Editing a minibinder against a DUF86 domain-containing protein

The target is a DUF86 domain-containing protein from unclassified Methanoregula.

Target sequence: MIPISSHNLREPLNRILEESARVADLVRDKTFEEFVQEPATYATVVSCIQRIDEAAHGIPTIVRVKYALLPWNEIAALKAEFMEADAHLRPRVVWKISTEALPRIRPLVESLIDEIEK

Starting binder, 91 residues: SEEEEKLVEEAEEFLEELEKESKGLDDAEKEKFYRKKPSEFADHLAEKGLEDASADELIKIAKKLKKKHPNFKVFFDYFIEQVKKVDAPNQ

Structure prediction before any mutation:
Amino acid sequence: MIPISSHNLREPLNRILEESARVADLVRDKTFEEFVQEPATYATVVSCIQRIDEAAHGIPTIVRVKYALLPWNEIAALKAEFMEADAHLRPRVVWKISTEALPRIRPLVESLIDEIEK
Amino acid sequence: SEEEEKLVEEAEEFLEELEKESKGLDDAEKEKFYRKKPSEFADHLAEKGLEDASADELIKIAKKLKKKHPNFKVFFDYFIEQVKKVDAPNQ
Repeated sequence: MIPISSHNLREPLNRILEESARVADLVRDKTFEEFVQEPATYATVVSCIQRIDEAAHGIPTIVRVKYALLPWNEIAALKAEFMEADAHLRPRVVWKISTEALPRIRPLVESLIDEIEK
Repeated sequence: SEEEEKLVEEAEEFLEELEKESKGLDDAEKEKFYRKKPSEFADHLAEKGLEDASADELIKIAKKLKKKHPNFKVFFDYFIEQVKKVDAPNQ
């Protein structure tokens, strides 16, 4: 028996993983001060976070009900977290997403992808 | 509407199986059983054309089914709760 279409979930989840891995590479071995002084790196990380948020919002509600173990609320709020921050705080929020939230979310997404591919 | 009535009828197929599987369970066993079933119901609804349904549409259908089938109130309350839980605003 085939579950809810894996096509509705596999592509967005893979996108979340790919963009998360790219963020990890971009911030690897950096301090916050180095990060904010590299405008191209900062802009690329922001773009990755936006694509993660977009991918999460593309997952249908019914699919999220099926896989409620993921913190869908947290993943779907990533863009709002930095967009709602005051401009002078925004780089710190982007940094925190990149170095704390995404590494926490990543293994949960990997586990779900493994479950779907069985 | 006529479209809604068709979807309700198709969702009722799931209730027939739910009734069969829960036969003989006491109240505590039924609650435990129903907690595992929202994901299976989601699969069923997706097969019946609700794959892209919004949270509001899913809740509307579940409330209609709950009213029609009060013996499944606990199950539909759990399903509605799960829909609301995963449907955080993106603001």

All structures and changes in binding described here are computer predictions, with nothing measured at the bench.

Design 1. Taken alone, A42L is predicted to bind the target less tightly than the reference, which for now is the starting binder. Binder A42, in helix 2, rests against target I62. With leucine there, the complex has no reliable pose. Leucine would normally suit a hydrophobic neighbour like isoleucine, so my guess is that the helix sits too close to leave room for much beyond a methyl group.

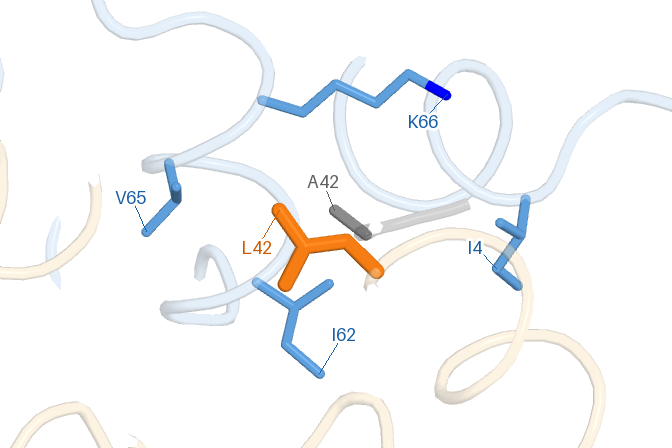
A42L beside target I4, I62, V65 and K66, with the old side chain gray, the new one orange and target residues blue. The close-ups each come from a single predicted structure, whose polar contacts are dashed; only those that persist from model to model count as bonds in the text.

Design 2. A42W/E51T/N90Y makes predicted binding weaker. In the reference, the binder's loop residues only graze the target: E51 at N8, P60 and I62, and N90 at H57, A76 and A80. The variant cannot be placed with confidence. Tryptophan in place of the alanine facing target I62 is the natural suspect after design 1, though the edits can't be separated.

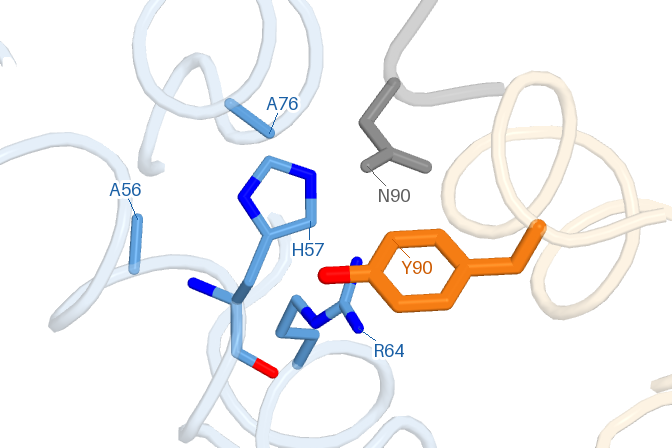
N90Y, with the variant overlaid on the earlier pose, near target A56, H57, R64 and A76.

Design 3. S39P gives a better predicted binder than the reference. Binder position 39, in helix 2, lies against target K66 both before and after, so the contacts don't explain the gain. Proline may stiffen the local backbone, or its nonpolar ring may suit the hydrocarbon stem of the lysine. S39P is carried forward.

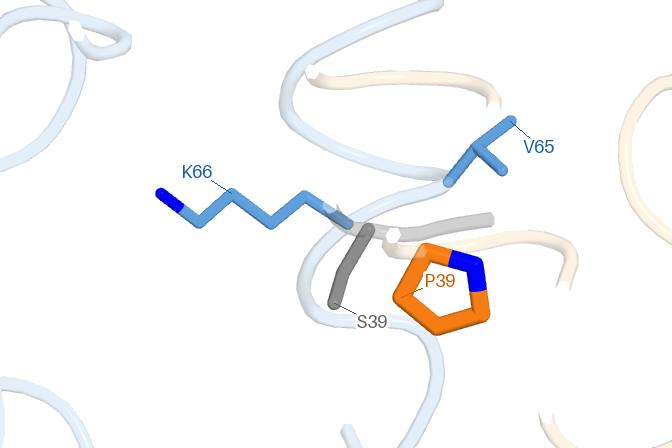
S39P next to target V65 and K66.

Design 4. For P39W/A42I, the computed verdict is much worse binding. Binder P39 sits on target K66, and A42 in this reference leans on target V65. The variant has no trustworthy pose. Both edits add bulk to the same face of helix 2, which plausibly keeps it from seating, and either could be responsible.

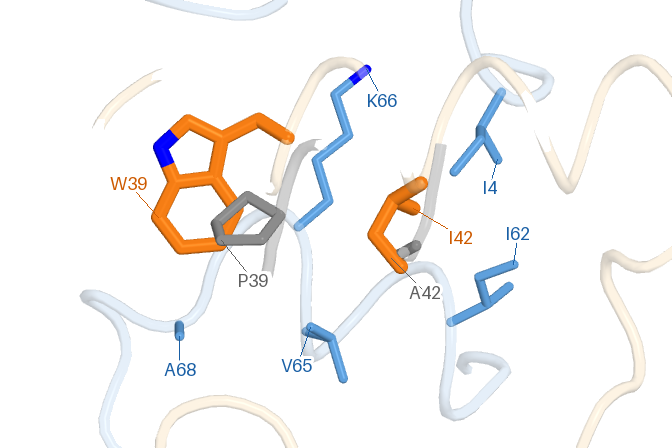
A42I and P39W with target I4, I62, V65, K66 and A68.

Design 5. A46P/F79V seems, in the model, to bind about as strongly as the reference. Binder A46 in helix 2 lies against target I62, while F79 in helix 4 just brushes target V65. Neither replacement keeps a consistent contact. Proline usually strains a helix, so the tolerance is surprising, and it suggests those contacts matter little at this stage. The reference stays.

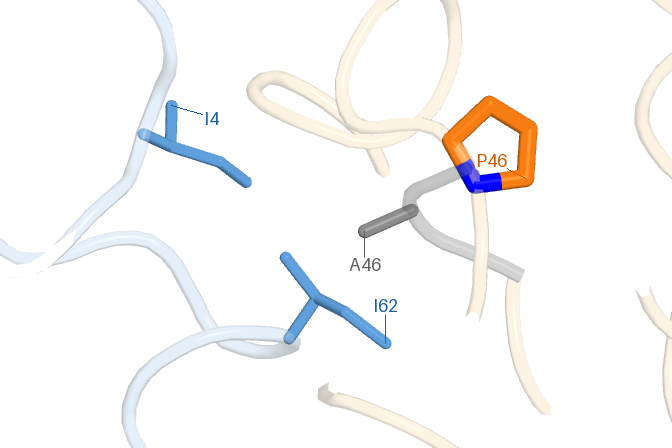
A46P near target I4 and I62.

Design 6. Taken as a pair, E47D/E51Y is predicted to bind far more tightly than the reference. Binder E47, in helix 2, has no lasting contact, whereas the shorter D47 sits against target M1 and hydrogen bonds to the backbone of target I2. In the binder's following loop, E51 hydrogen bonds to target N8, and Y51 trades that for packing against target I4, H7, P60 and V63.

The aspartate probably pins the target's N-terminus, while the aromatic ring covers a largely nonpolar patch that a charged glutamate suits poorly. I can't divide the credit. Both edits enter the reference.

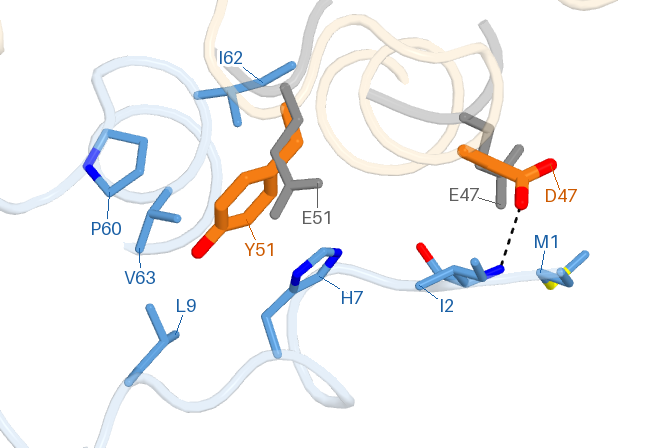
E51Y and E47D with target M1, I2, H7, P60, I62 and V63.

Design 7. D43L makes modelled binding much weaker. Binder D43, in helix 2, hydrogen bonds to the backbone of target I4, lies against target K66 and forms a salt bridge with it. Leucine can do neither polar job. It settles against target M1 and I4 instead, and binder D47 loses its packing on M1. The new hydrophobic contact appears to be a poor substitute for a carboxylate that ties together two separate stretches of the target.

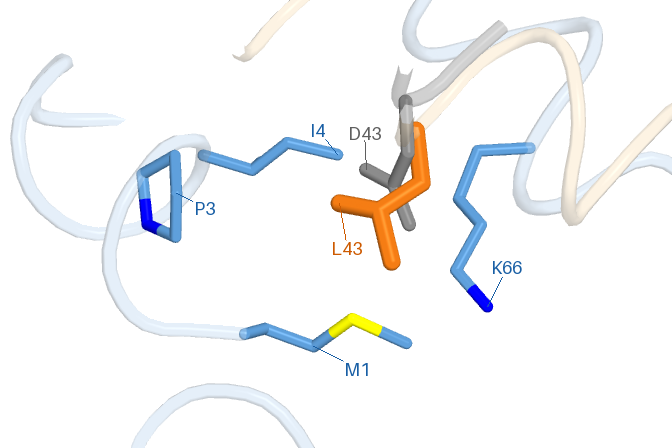
D43L among target M1, P3, I4 and K66.

Design 8. D47N/S54H/K85L is expected to be a worse binder than the reference. Binder positions 54 and 85 only skim target T61 and N73, respectively, before and after. The clear change is at 47, where asparagine loses aspartate's hold on target M1 and the I2 backbone. Binder A46 also leaves target I4, and Y51 leaves target H7. Asparagine is nearly the same shape as aspartate, so the charge may matter, although this design doesn't isolate it.

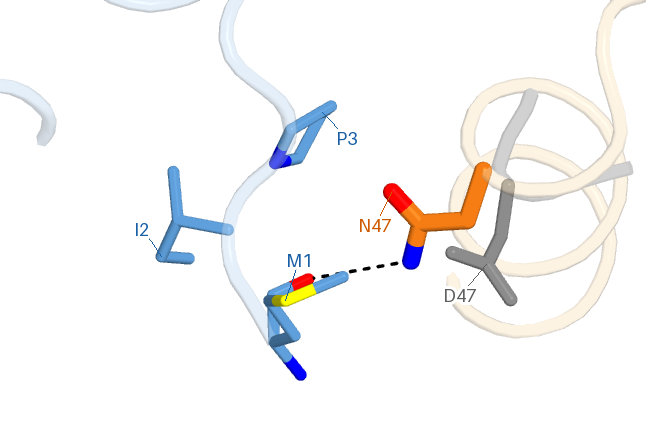
D47N near target M1, I2 and P3.

Design 9. For K64L, the predicted verdict is steady binding. Binder position 64, in helix 3, makes no persistent contact with the target as either lysine or leucine. Removing a charge away from the interface seems to matter little here, and the edit isn't kept.

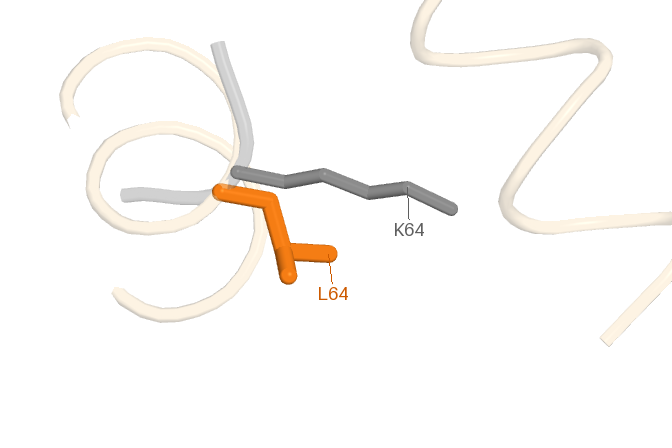
K64L, with no target residue close enough to draw.

Design 10. It seems from the prediction that L7I binds about as strongly as the reference. Binder position 7 is in helix 1, and neither side chain engages the target. Swapping one hydrophobic isomer for the other presumably leaves the binding face undisturbed. The reference keeps L7.

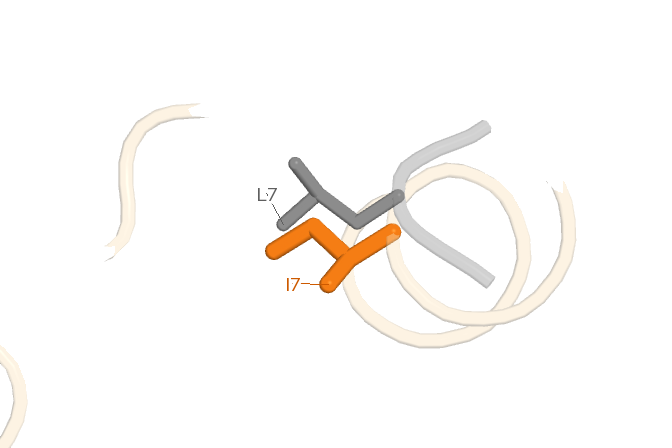
L7I, with no target residue near enough to appear.

Design 11. Taken together, H44L/K60R/K85R is predicted to bind more tightly than the reference. In binder helix 4, K85 only grazes target N73, but R85 hydrogen bonds to the backbone of target A68, a job that suits arginine's reach and donor groups. Binder L44 lightly touches target M1 where histidine had no regular contact, and binder position 60 stays off the interface.

Helix 2 also adjusts, with A42 moving from target V65 to I62 and D43 gaining target P3. The new hydrogen bond is a tempting explanation, but no edit is tested alone. All three are carried forward.

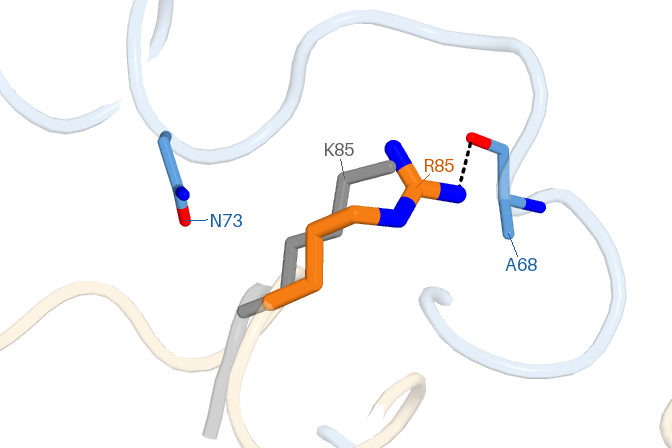
K85R beside target A68 and N73.

Design 12. D47E/A53M/F79L makes computed binding much weaker. In the reference, binder D47 holds target M1 and I2, A53 skims target T61, and F79 now rests on target V65. The variant yields no dependable pose. Returning to glutamate undoes part of design 6 and may misplace the carboxylate, but the larger residue at 53 or the loss of the ring at 79 could also contribute.

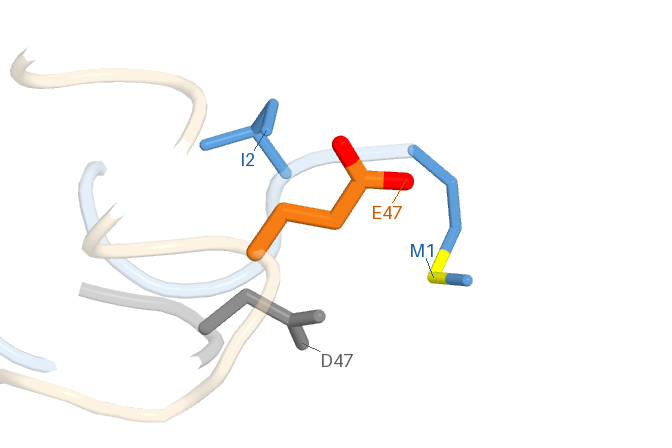
D47E near target M1 and I2.

Design 13. Q82T/A88P comes out as a better predicted binder than the reference. Binder Q82, in helix 4, only brushes target V65 and A68, while T82 packs against V65. In the binder's C-terminal loop, P88 firms up alanine's faint contact with target N73. Binder A42 also regains target V65, and D87 now lies against target T61 and hydrogen bonds to it.

Threonine's short, branched side chain plausibly fits the valine, and proline may steady the loop that carries D87. The gain belongs to the pair, and both are kept.

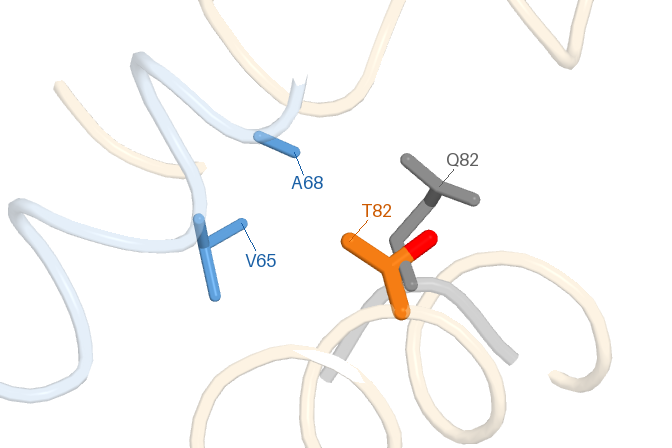
Q82T next to target V65 and A68.

Design 14. For D47E/Y51E, the modelled verdict is much worse binding. This reverses design 6. Binder E47 gives up target M1 and the I2 backbone bond, and merely grazes target P3. Binder E51 skims target P60 and I62, where tyrosine covered H7, P60 and V63. Binder D43 and A46 both lose their hold on target I4 too, which suggests that the D47 and Y51 pair helps seat the neighbouring helix.

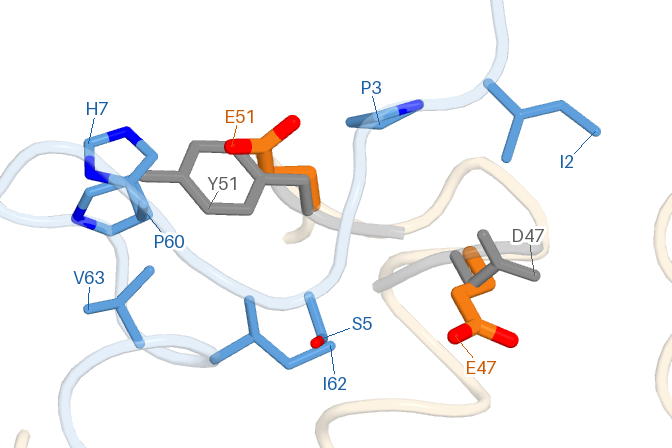
Y51E and D47E with target I2, P3, H7, P60, I62 and V63.

Design 15. L45F appears to bind less strongly than the reference in the prediction. Binder position 45, in helix 2, contacts target I62 with either side chain. With phenylalanine, however, binder A42 comes off target V65 and A46 comes off I62. The larger ring likely props the helix away, keeping its own contact at its neighbours' expense.

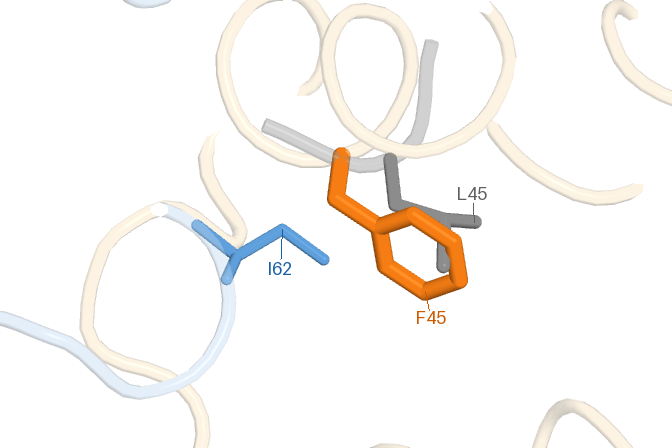
L45F against target I62.

Design 16. Taken as a pair, A42L/Y51F is expected to bind far less tightly than the reference. Binder L42 touches the same target residues as alanine, I62, V65 and K66. Binder F51 keeps target P60 and V63 but trades H7 for N8 and I62. Meanwhile binder D43 loses its backbone bond to target I4 and its packing on K66, and L45 leaves target I62.

Crowding at 42 would agree with design 1. Because the edits come together, this doesn't establish whether tyrosine's hydroxyl matters.

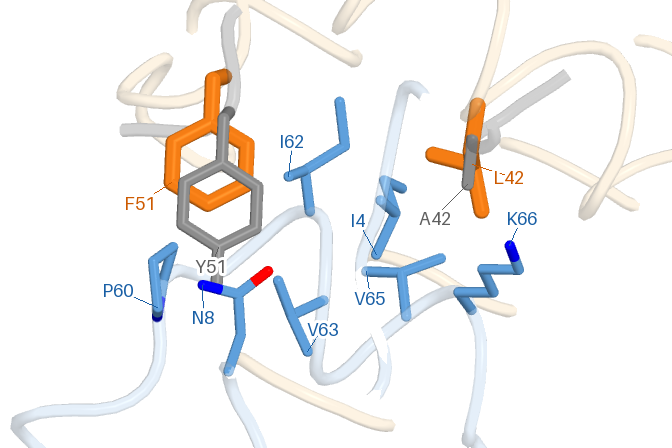
Y51F and A42L with target N8, P60, I62, V63, V65 and K66.

Design 17. L58W makes predicted binding much weaker. Binder position 58, in helix 3, sits on target T61 and I62 in both versions, but its surroundings rearrange. Binder Y51 gains target I62 and D87 gains packing on target R64, while A42 loses target I62 and K66, and D43 loses target P3. The bulky indole probably tilts the binder, lifting part of helix 2 off the target.

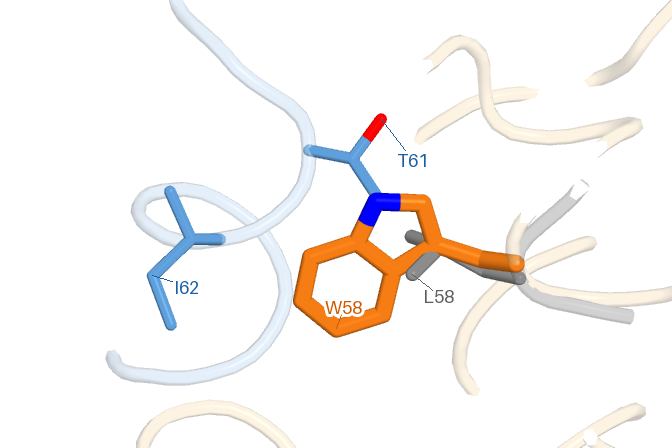
L58W against target T61 and I62.

Design 18. D47E/V86Y is a much worse predicted binder than the reference. Binder V86, in helix 4, nestles among target R64, V65, A68 and W72 and makes a backbone hydrogen bond to R64. Tyrosine keeps A68 and W72 and bonds to the A68 backbone, but loses R64 and V65, perhaps because it is too large for the hollow. Binder E47 keeps target M1 but loses the I2 backbone bond.

Binder D43 also leaves target P3, and new contacts from binder Y51 to target I4 and from the R85 backbone to target N73 don't appear to compensate. Either edit could explain the drop.

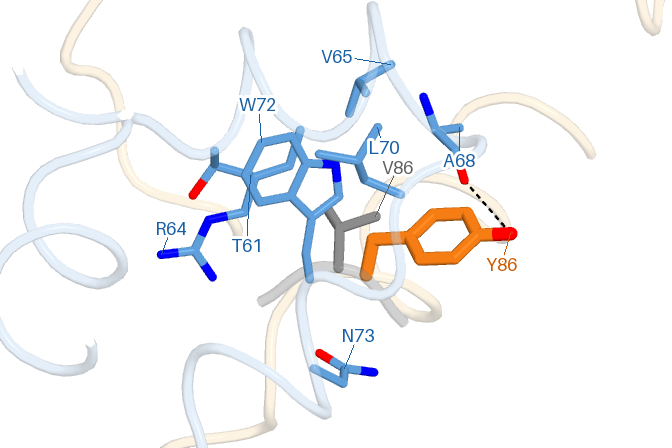
V86Y among target R64, V65, A68, W72 and N73.

Design 19. For S54N, the computed verdict is no real change in binding. Binder position 54, in a loop, only brushes target T61 with either side chain. One small polar residue seems as good as another at this edge, so the reference stays.

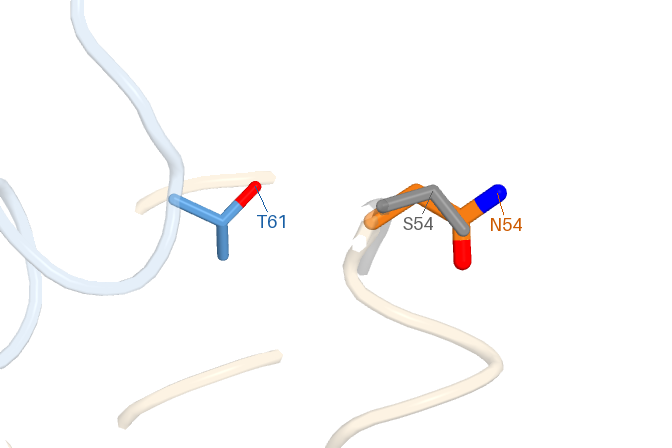
S54N near target T61.

The best overall is design 13, which carries S39P/H44L/E47D/E51Y/K60R/Q82T/K85R/A88P. It has a confidently modelled interface and is predicted to bind far better than the starting binder.

Final sequence: SEEEEKLVEEAEEFLEELEKESKGLDDAEKEKFYRKKPPEFADLLADKGLYDASADELIRIAKKLKKKHPNFKVFFDYFIETVKRVDPPNQ

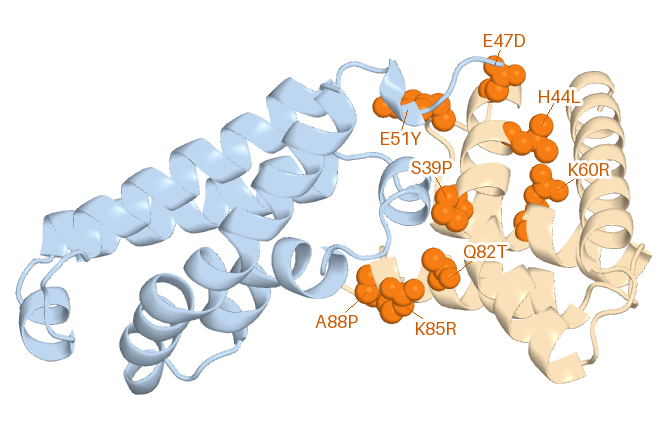
The whole final complex, with the target pale blue, the binder pale orange and side chains that differ from the start as orange spheres.

So what does this target want? The predictions favor a close hydrophobic fit around its I62 and V65. On the binder, that means a small alanine at 42, leucines rather than aromatics at 45 and 58, and proline over serine at 39, against target K66. Compact T82 and V86 cover the V65 side, although neither is tested alone.

Around that core, the predictions favor aspartate at binder 43 for target K66 and the I4 backbone, aspartate at 47 for the target's N-terminus, and tyrosine at 51 over target H7, P60 and V63. The evidence for 43 is direct, while that for 47 and 51 comes from combined edits. At the other edge, binder R85 bonds to the backbone of target A68, D87 engages target T61 and forms a salt bridge with R64, and P88 rests on target N73.

The things to avoid are extra bulk at binder 42, 45 and 58, a hydrophobic replacement for D43, and probably glutamate or asparagine at 47. The single edits tried at binder 7, 54 and 64 leave predicted binding about the same.